User: The target is large ribosomal subunit protein eL31 from Haloarcula marismortui.

Target sequence: SASDFEERVVTIPLRDARAEPNHKRADKAMILIREHLAKHFSVDEDAVRLDPSINEAAWARGRANTPSKIRVRAARFEEEGEAIVEAETAE

Starting antibody Fv, numbered sequentially along each chain: VH: QVQLVQSGAEVKKPGASVKVSCKASGYAFTSSPINWMRQAPGQGLEWMGWINPSSGDTKYADKFQGRVTFTLDTSISTAYMELSRLRSDDTAVYYCARGFYPQPFLLYWGQGTLVTVSS VL: DVVMTQSPLSLPVTLGQPASISCRSSQSLVDSDGKTDLHWYLQKPGQSPQLLIYKVSNRASGVPDRFSGSGSGTDFTLKISRVEAEDVGVYYCMQALNGLYTFGQGTKLEIK

Predicted starting complex, target first:
Amino acid sequence: SASDFEERVVTIPLRDARAEPNHKRADKAMILIREHLAKHFSVDEDAVRLDPSINEAAWARGRANTPSKIRVRAARFEEEGEAIVEAETAE
Amino acid sequence: QVQLVQSGAEVKKPGASVKVSCKASGYAFTSSPINWMRQAPGQGLEWMGWINPSSGDTKYADKFQGRVTFTLDTSISTAYMELSRLRSDDTAVYYCARGFYPQPFLLYWGQGTLVTVSS
Amino acid sequence: DVVMTQSPLSLPVTLGQPASISCRSSQSLVDSDGKTDLHWYLQKPGQSPQLLIYKVSNRASGVPDRFSGSGSGTDFTLKISRVEAEDVGVYYCMQALNGLYTFGQGTKLEIK
């Protein structure tokens, strides 16, 4: 049945963050994650909420050593015409 | 997939304690609080409280304050609920559950653990 | 101390007919962001509870559109437009305001 609640596990490539200077790679990874989820769930980027577990995973090896990809569990929630996407790591 | 798998059924005598486990998988254990509920036979759901694995903070419903303790073993992604000084009216199915933080509603429920308190 | 009161507690319904369940709270469930923390769960026989409706009117994943929720403030309603056999079970409203959770008493829906 069609539902406003939609949950998926998404693998997000982060290789483009490696093109940044070392000190900016984790920040770029977070931008890439947000952009990918916004496109996937058809929401504005500012409607994407990232659990700290995602930030911790992106920074686990330090600011310069971002992983090449990250797996996240994300779900789209609606509340009276507003959509948000909540995301956490998918261990 | 997110899973919450609870320990097996228990039979206890009045005055004893019981410790029910709830093992989480498929997500980062610290991402959301674990809530505990119970349901006596033929009765409704009753919230007992929550524990937040990221901070260790707990909240206990007033009815259970002083008899229930929530603990964690983060190394195995497991939450525990211990209820002491058991009475026959503590006979119930006990559930753990979590939401998709920060959403307040509970999406993922354990299968339930029957605790029977009888003399 | 929020008290949640459901009505009716027992609801026999003929297949294909509508059903309506009322839930009333002792105080407003509107939070500081203007959102209402009232949710509905269904517990089918022999199963764990499952989320049915969140934040008054939003259906959870896989919930058919014959289920709808409405209400505001202290008075809330769950409606089933055409009851099917798979709808049998106990329906609970739940408030989640300020990190404290309270369930209603439950409404047992049965096919008569």

All structures and binding changes here are predictions, not laboratory measurements.

The first round makes H:A28S, H:D57E, H:G99P and H:Y101F, where H: and L: mark the antibody's chains and target residues go unprefixed. What happens?

Reply: H:Ala28 grazes Ser53, Thr89 and Glu91, H:Tyr101 grazes Asp51 and Glu86, and the other two make no lasting contact. The set ranks higher and becomes the incumbent. H:Ser28 keeps the same light contacts and H:Phe101 brushes only Glu86, so the interface offers no clear explanation.

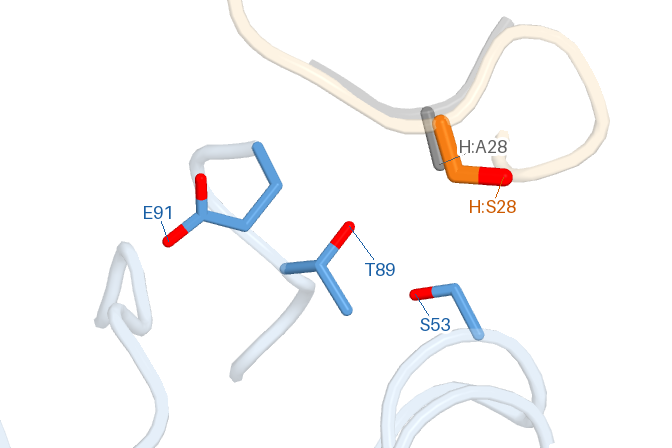
H:A28S beside Ser53, Thr89 and Glu91, with the old side chain gray, the new one orange and target residues blue. Only one of the repeated predictions is pictured each time, with dashes for its possible hydrogen bonds; the description keeps to bonds found in a majority of the models.

User: What about H:G26D, H:T30K and H:R98F?

Reply: The H:Gly26 backbone hydrogen-bonds to Arg73, H:Thr30 brushes Glu56, and H:Arg98 forms a salt bridge with Glu88. This is a predicted loss, so the incumbent stays. H:Asp26 keeps the backbone bond and H:Lys30 reaches Glu88, Thr89 and Glu91, but H:Phe98 has no stable partner. Losing the salt bridge may outweigh the additions.

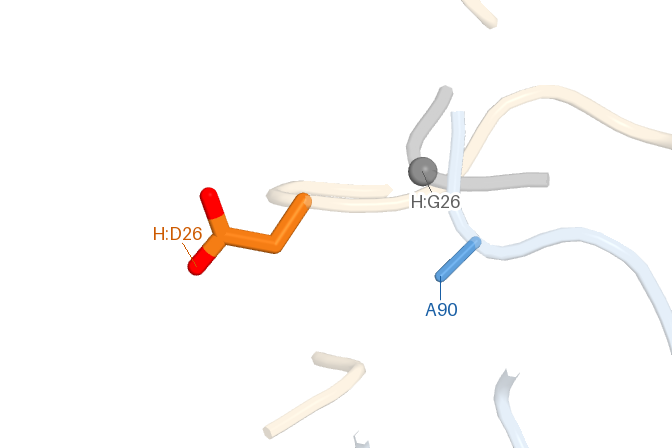
H:G26D, shown with Ala90.

User: And H:F101Y, H:P102G and L:D33K?

Reply: In CDR-H3, H:Phe101 brushes Glu86 and H:Pro102 rests against it, while L:Asp33 is off the interface. The design ranks slightly lower and is dropped. H:Tyr101 lies along Arg49 through Pro52 and hydrogen-bonds to Leu50 and Glu88, while H:Gly102 hardly reaches Glu86. Glycine's flexibility and lost packing may offset those new bonds.

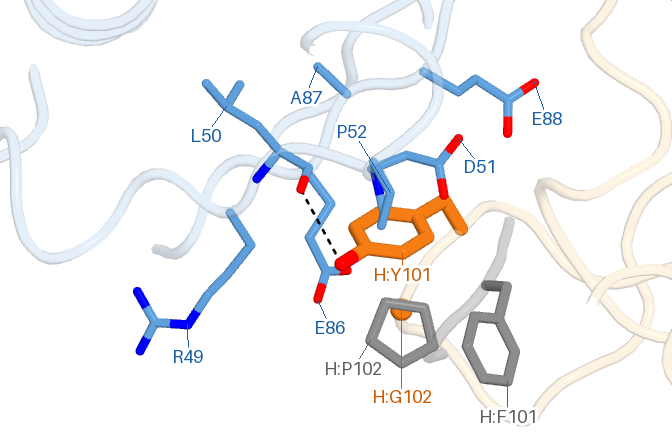
H:F101Y and H:P102G with Arg49 through Pro52 and Glu86 through Glu88.

User: How do H:Y27H, H:S28Q and L:K55N fare?

Reply: All three original residues touch lightly: H:Tyr27 around Arg73 and Glu88, H:Ser28 around Ser53 and Thr89, and L:Lys55 at Glu79. The changes are expected to reduce affinity greatly and are discarded. No reliable binding pose emerges, leaving the cause unclear.

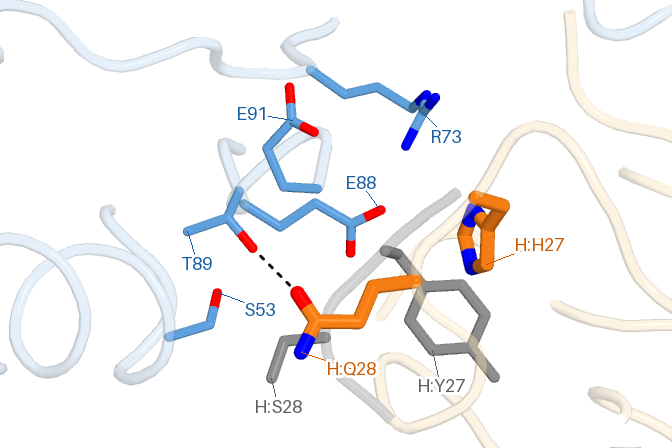
H:Y27H and H:S28Q with Ser53, Arg73, Glu88, Thr89 and Glu91.

User: What do H:P102L, L:A60F and L:A96N do?

Reply: H:Pro102 rests on Glu86, L:Ala60 in CDR-L2 skims Asp4 and Phe5, and L:Ala96 has no lasting contact. The round is computed to be favorable, and all three carry forward. H:Leu102 lies against Arg49, Asp51 and Glu86 and makes a backbone hydrogen bond to Glu86, plausibly using the amide hydrogen that proline lacks. L:Phe60 meets Phe5.

The pose shifts too. H:Phe101 now covers Glu7, Arg73 through Ala75 and Glu86 through Glu88, H:Ser28 bonds to Thr89, and H:Gly26 trades Arg73 for Glu91. Better coverage of the target's strands probably helps, though no single change can take the credit.

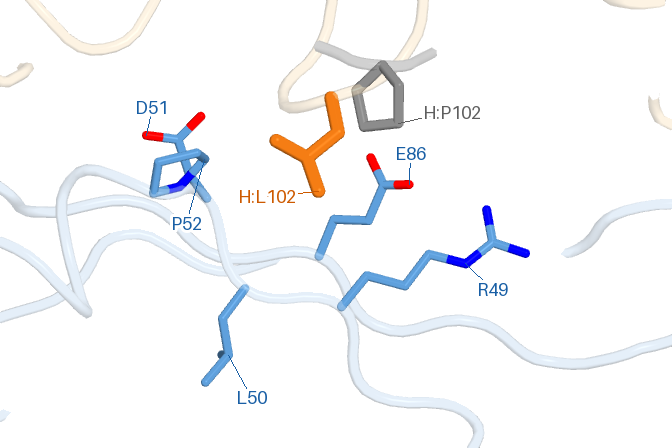
H:P102L with Arg49 through Pro52 and Glu86.

User: How about H:P104T, L:V30L and L:V56N?

Reply: None of these positions holds a target contact. The set is predicted to be harmless but no improvement, and the incumbent stands. The replacements also stay off the target. Elsewhere, a new salt bridge from L:Lys35 to Glu80 may help balance lost bonds to Thr89 and Glu91.

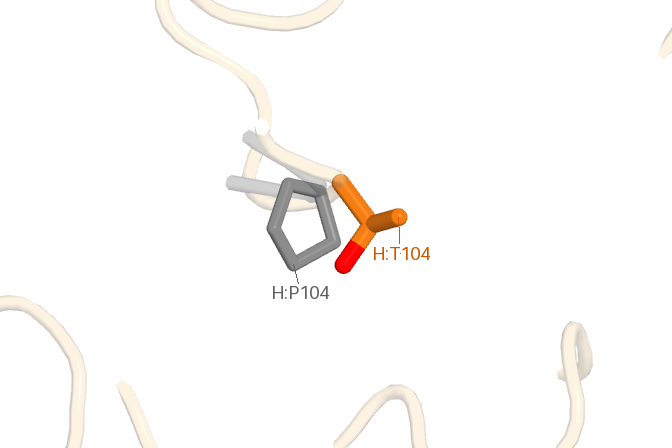
H:P104T, with no target residue near enough to draw.

User: What comes of H:F101V, L:F60A and L:N98Q?

Reply: H:Phe101 spans the strands around Ala74 and Ala87, L:Phe60 sits against Phe5, and L:Asn98 has no steady partner. The result is a predicted loss and is not kept. In a shifted pose, H:Val101 touches Asp51 and Glu86 through Glu88 but loses Glu7 and Arg73 through Ala75, while L:Ala60 still meets Phe5. Valine is probably too small to span both strands.

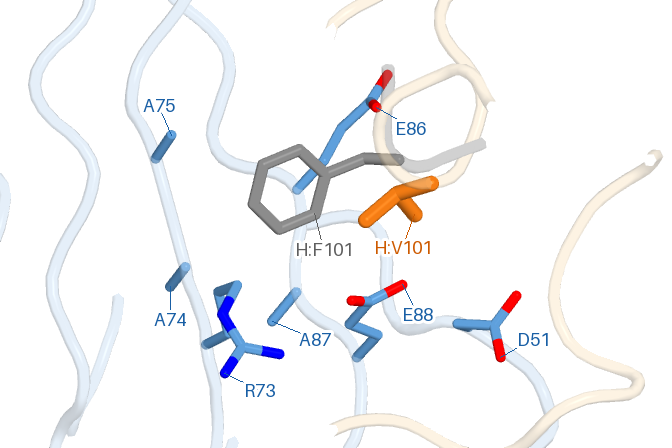
H:F101V with Asp51, Arg73 through Ala75 and Glu86 through Glu88.

User: And L:V30L, L:D33N, L:L38V and L:Y101I?

Reply: None of the four steadily touches the target. This design ranks far lower and is set aside. The new residues make no steady contact either, yet the pose moves and hydrogen bonds to Thr89 and Ser53 disappear. An indirect effect on loop shape is possible.

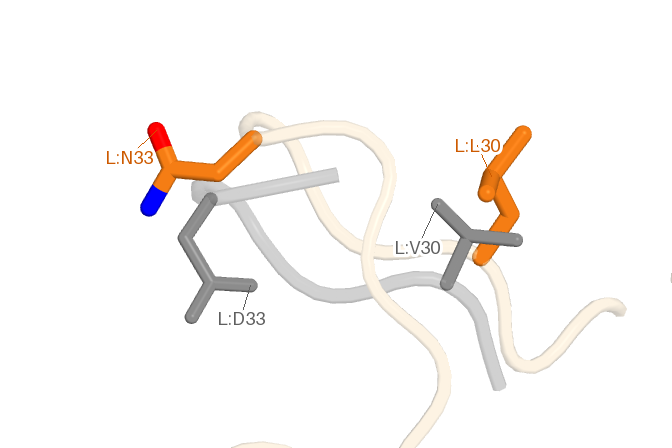
L:V30L and L:D33N, with the old binder laid onto the new pose and no target residue near enough to draw.

User: What happens with H:F100M, H:Q103W and H:Y108L?

Reply: All three lie in CDR-H3. H:Phe100 nestles against Phe5, Ala75 and Phe77, H:Gln103 touches Phe77 and hydrogen-bonds to Glu86, and H:Tyr108 bonds to Glu7 and Arg73. The predicted loss is large, and the incumbent remains. The complex cannot be modelled with confidence, but removing two aromatic rings and several polar bonds may undo the center of the interface.

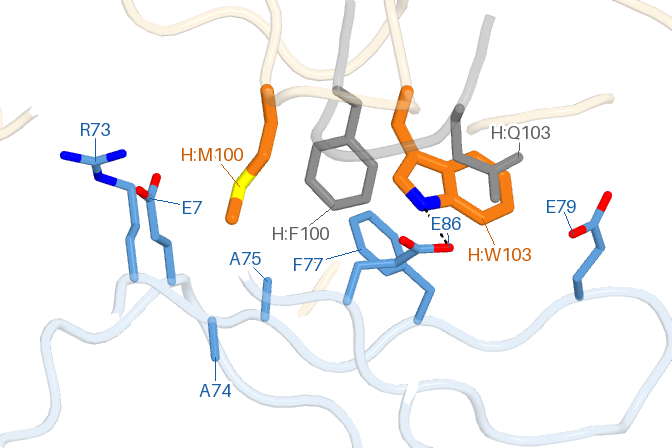
H:F100M and H:Q103W with Glu7, Arg73 through Ala75, Phe77, Glu79 and Glu86.

User: What about H:P104T, L:L38V and L:Y101I?

Reply: The old residues, in CDR-H3, CDR-L1 and CDR-L3, lack lasting contacts. The combination is predicted to be helpful and becomes the incumbent. The replacements stay off the target, but H:Tyr27 now leans on Arg73, H:Gln103 bonds to Glu79, and L:Tyr54 meets Phe5, perhaps because the loops settle differently. Each change appears earlier in a neutral or unfavorable set, so context seems to matter.

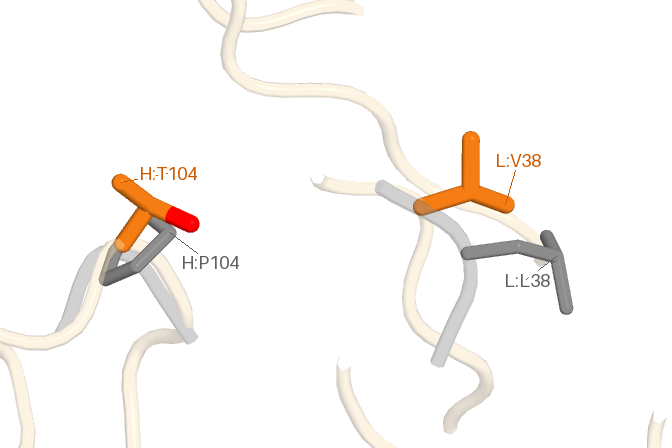
H:P104T and L:L38V, with no target residue near enough to draw.

User: How do H:I34M, H:F101Y, H:L102G and H:T104P fare?

Reply: H:Phe101 covers the strands around Ala74 and Ala87, H:Leu102 meets Arg49, Asp51 and Glu86, and the other two have no steady partner. The set is computed to be highly unfavorable and is dropped. With no trustworthy pose the reason is uncertain, though the two contact positions are the natural suspects.

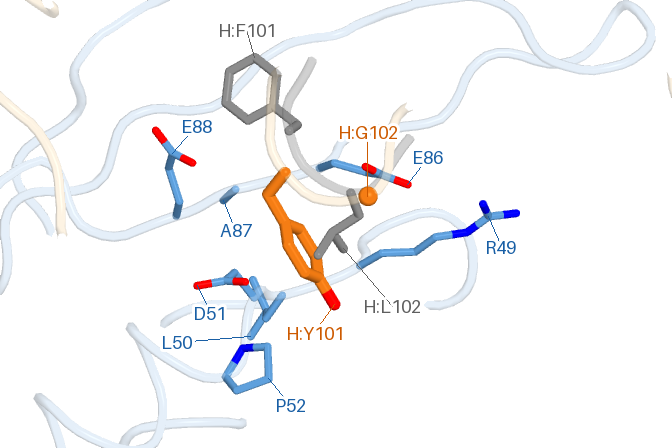
H:F101Y and H:L102G with Arg49 through Pro52 and Glu86 through Glu88.

User: And H:F101Y, H:L102G and H:T104P alone?

Reply: H:Phe101 and H:Leu102 start with those same contacts, and H:Thr104 with none. This also ranks far lower and is discarded, so the loss does not require H:I34M. Again no dependable pose appears. Glycine gives up leucine's packing, and tyrosine's hydroxyl may fit poorly where the phenylalanine ring sits.

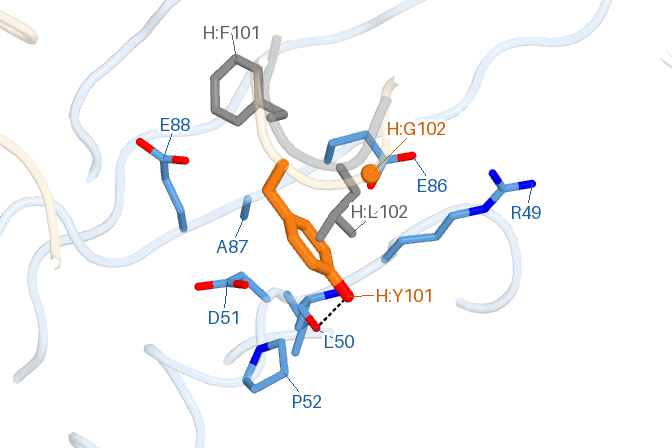
H:F101Y and H:L102G beside Arg49 through Pro52 and Glu86 through Glu88.

User: What do H:L102Y, H:Y108H and L:F60W do?

Reply: H:Leu102 lies against Arg49, Asp51 and Glu86, H:Tyr108 bonds to Glu7 and Arg73, and L:Phe60 touches Phe5. The changes are predicted to be very harmful, so the incumbent holds. The pose is too uncertain to read. The bulkier rings may crowd their sites, and histidine may be too short to keep tyrosine's bonds.

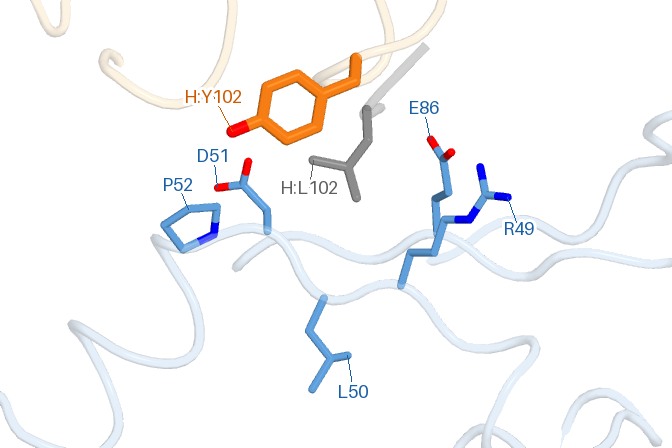
H:L102Y with Arg49 through Pro52 and Glu86.

User: How about H:S28A, H:F101Y, H:L102G and L:F60A?

Reply: H:Ser28 bonds to Thr89, H:Phe101 spans the strands, H:Leu102 holds Glu86, and L:Phe60 meets Phe5. This round is expected to reduce affinity sharply and is not kept. The pose shifts: H:Tyr101 moves over to Arg49 through Pro52, and the three smaller residues only graze the target. Losing packing at several sites probably outweighs tyrosine's new bonds to Leu50 and Glu88.

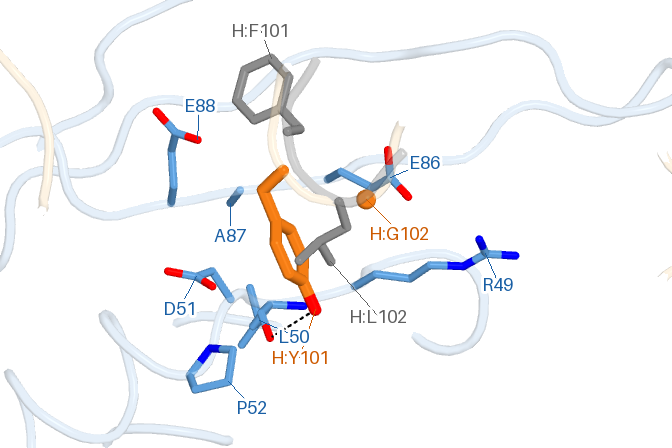
H:F101Y and H:L102G, shown with Arg49 through Pro52 and Glu86 through Glu88.

User: What comes of H:F100W, H:Q103K and H:Y108I?

Reply: H:Phe100 rests on Phe5, Glu7 and Phe77, H:Gln103 bonds to Glu79 and Glu86, and H:Tyr108 bonds to Glu7 and Arg73. A large predicted loss leaves the incumbent in place. No reliable pose explains it, but tryptophan may be too bulky, and isoleucine cannot make tyrosine's side-chain hydrogen bonds.

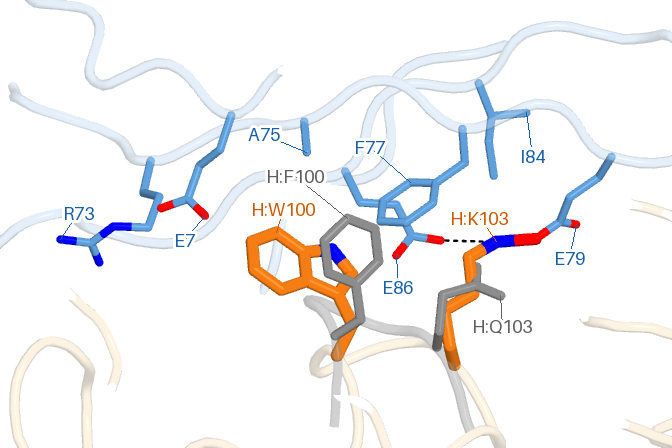
H:F100W and H:Q103K with Glu7, Arg73, Ala75, Phe77, Glu79, Ile84 and Glu86.

User: Which design is best overall, and what does this target want?

Reply: The incumbent ranks far higher than the start and has a confidently predicted interface. It carries H:A28S, H:D57E, H:G99P, H:Y101F, H:P102L, H:P104T, L:L38V, L:A60F, L:A96N and L:Y101I.

Final sequence: VH: QVQLVQSGAEVKKPGASVKVSCKASGYSFTSSPINWMRQAPGQGLEWMGWINPSSGETKYADKFQGRVTFTLDTSISTAYMELSRLRSDDTAVYYCARPFFLQTFLLYWGQGTLVTVSS VL: DVVMTQSPLSLPVTLGQPASISCRSSQSLVDSDGKTDVHWYLQKPGQSPQLLIYKVSNRFSGVPDRFSGSGSGTDFTLKISRVEAEDVGVYYCMQNLNGLITFGQGTKLEIK

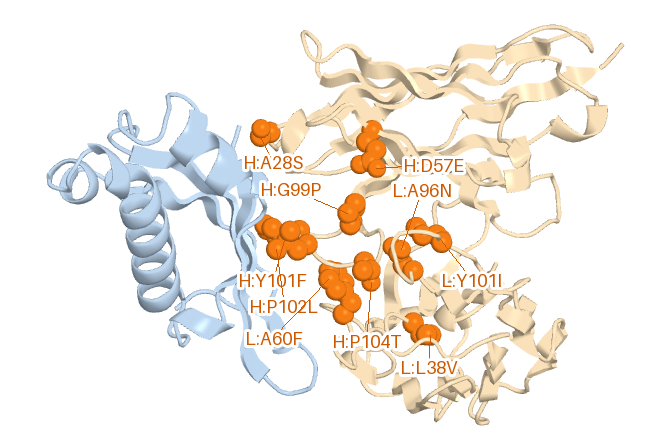
The final complex, with the target pale blue, the binder pale orange and side chains that differ from the start as orange spheres.

The predictions favor a hydrophobic CDR-H3 lying across the target's strands: H:Phe100 against Phe5 and Phe77, H:Phe101 over Ala74 and Ala87, and H:Leu102 beside Arg49 and Glu86. The aromatic L:Tyr54 and L:Phe60 add packing at Phe5.

Around that core, they favor positive or hydrogen-bonding partners for a largely acidic surface: H:Arg98 for Glu88, L:Lys35 and L:Lys55 for Glu79, H:Gln103 for Glu79 and Glu86, H:Tyr108 for Glu7, and H:Ser28 for Thr89.

They disfavor sets that remove H:Arg98, put valine or tyrosine at H:101, put glycine or tyrosine at H:102, or replace H:Phe100, H:Gln103 and H:Tyr108. Because the changes come in groups, each preference is an inference, and even positions off the interface are best judged in combination.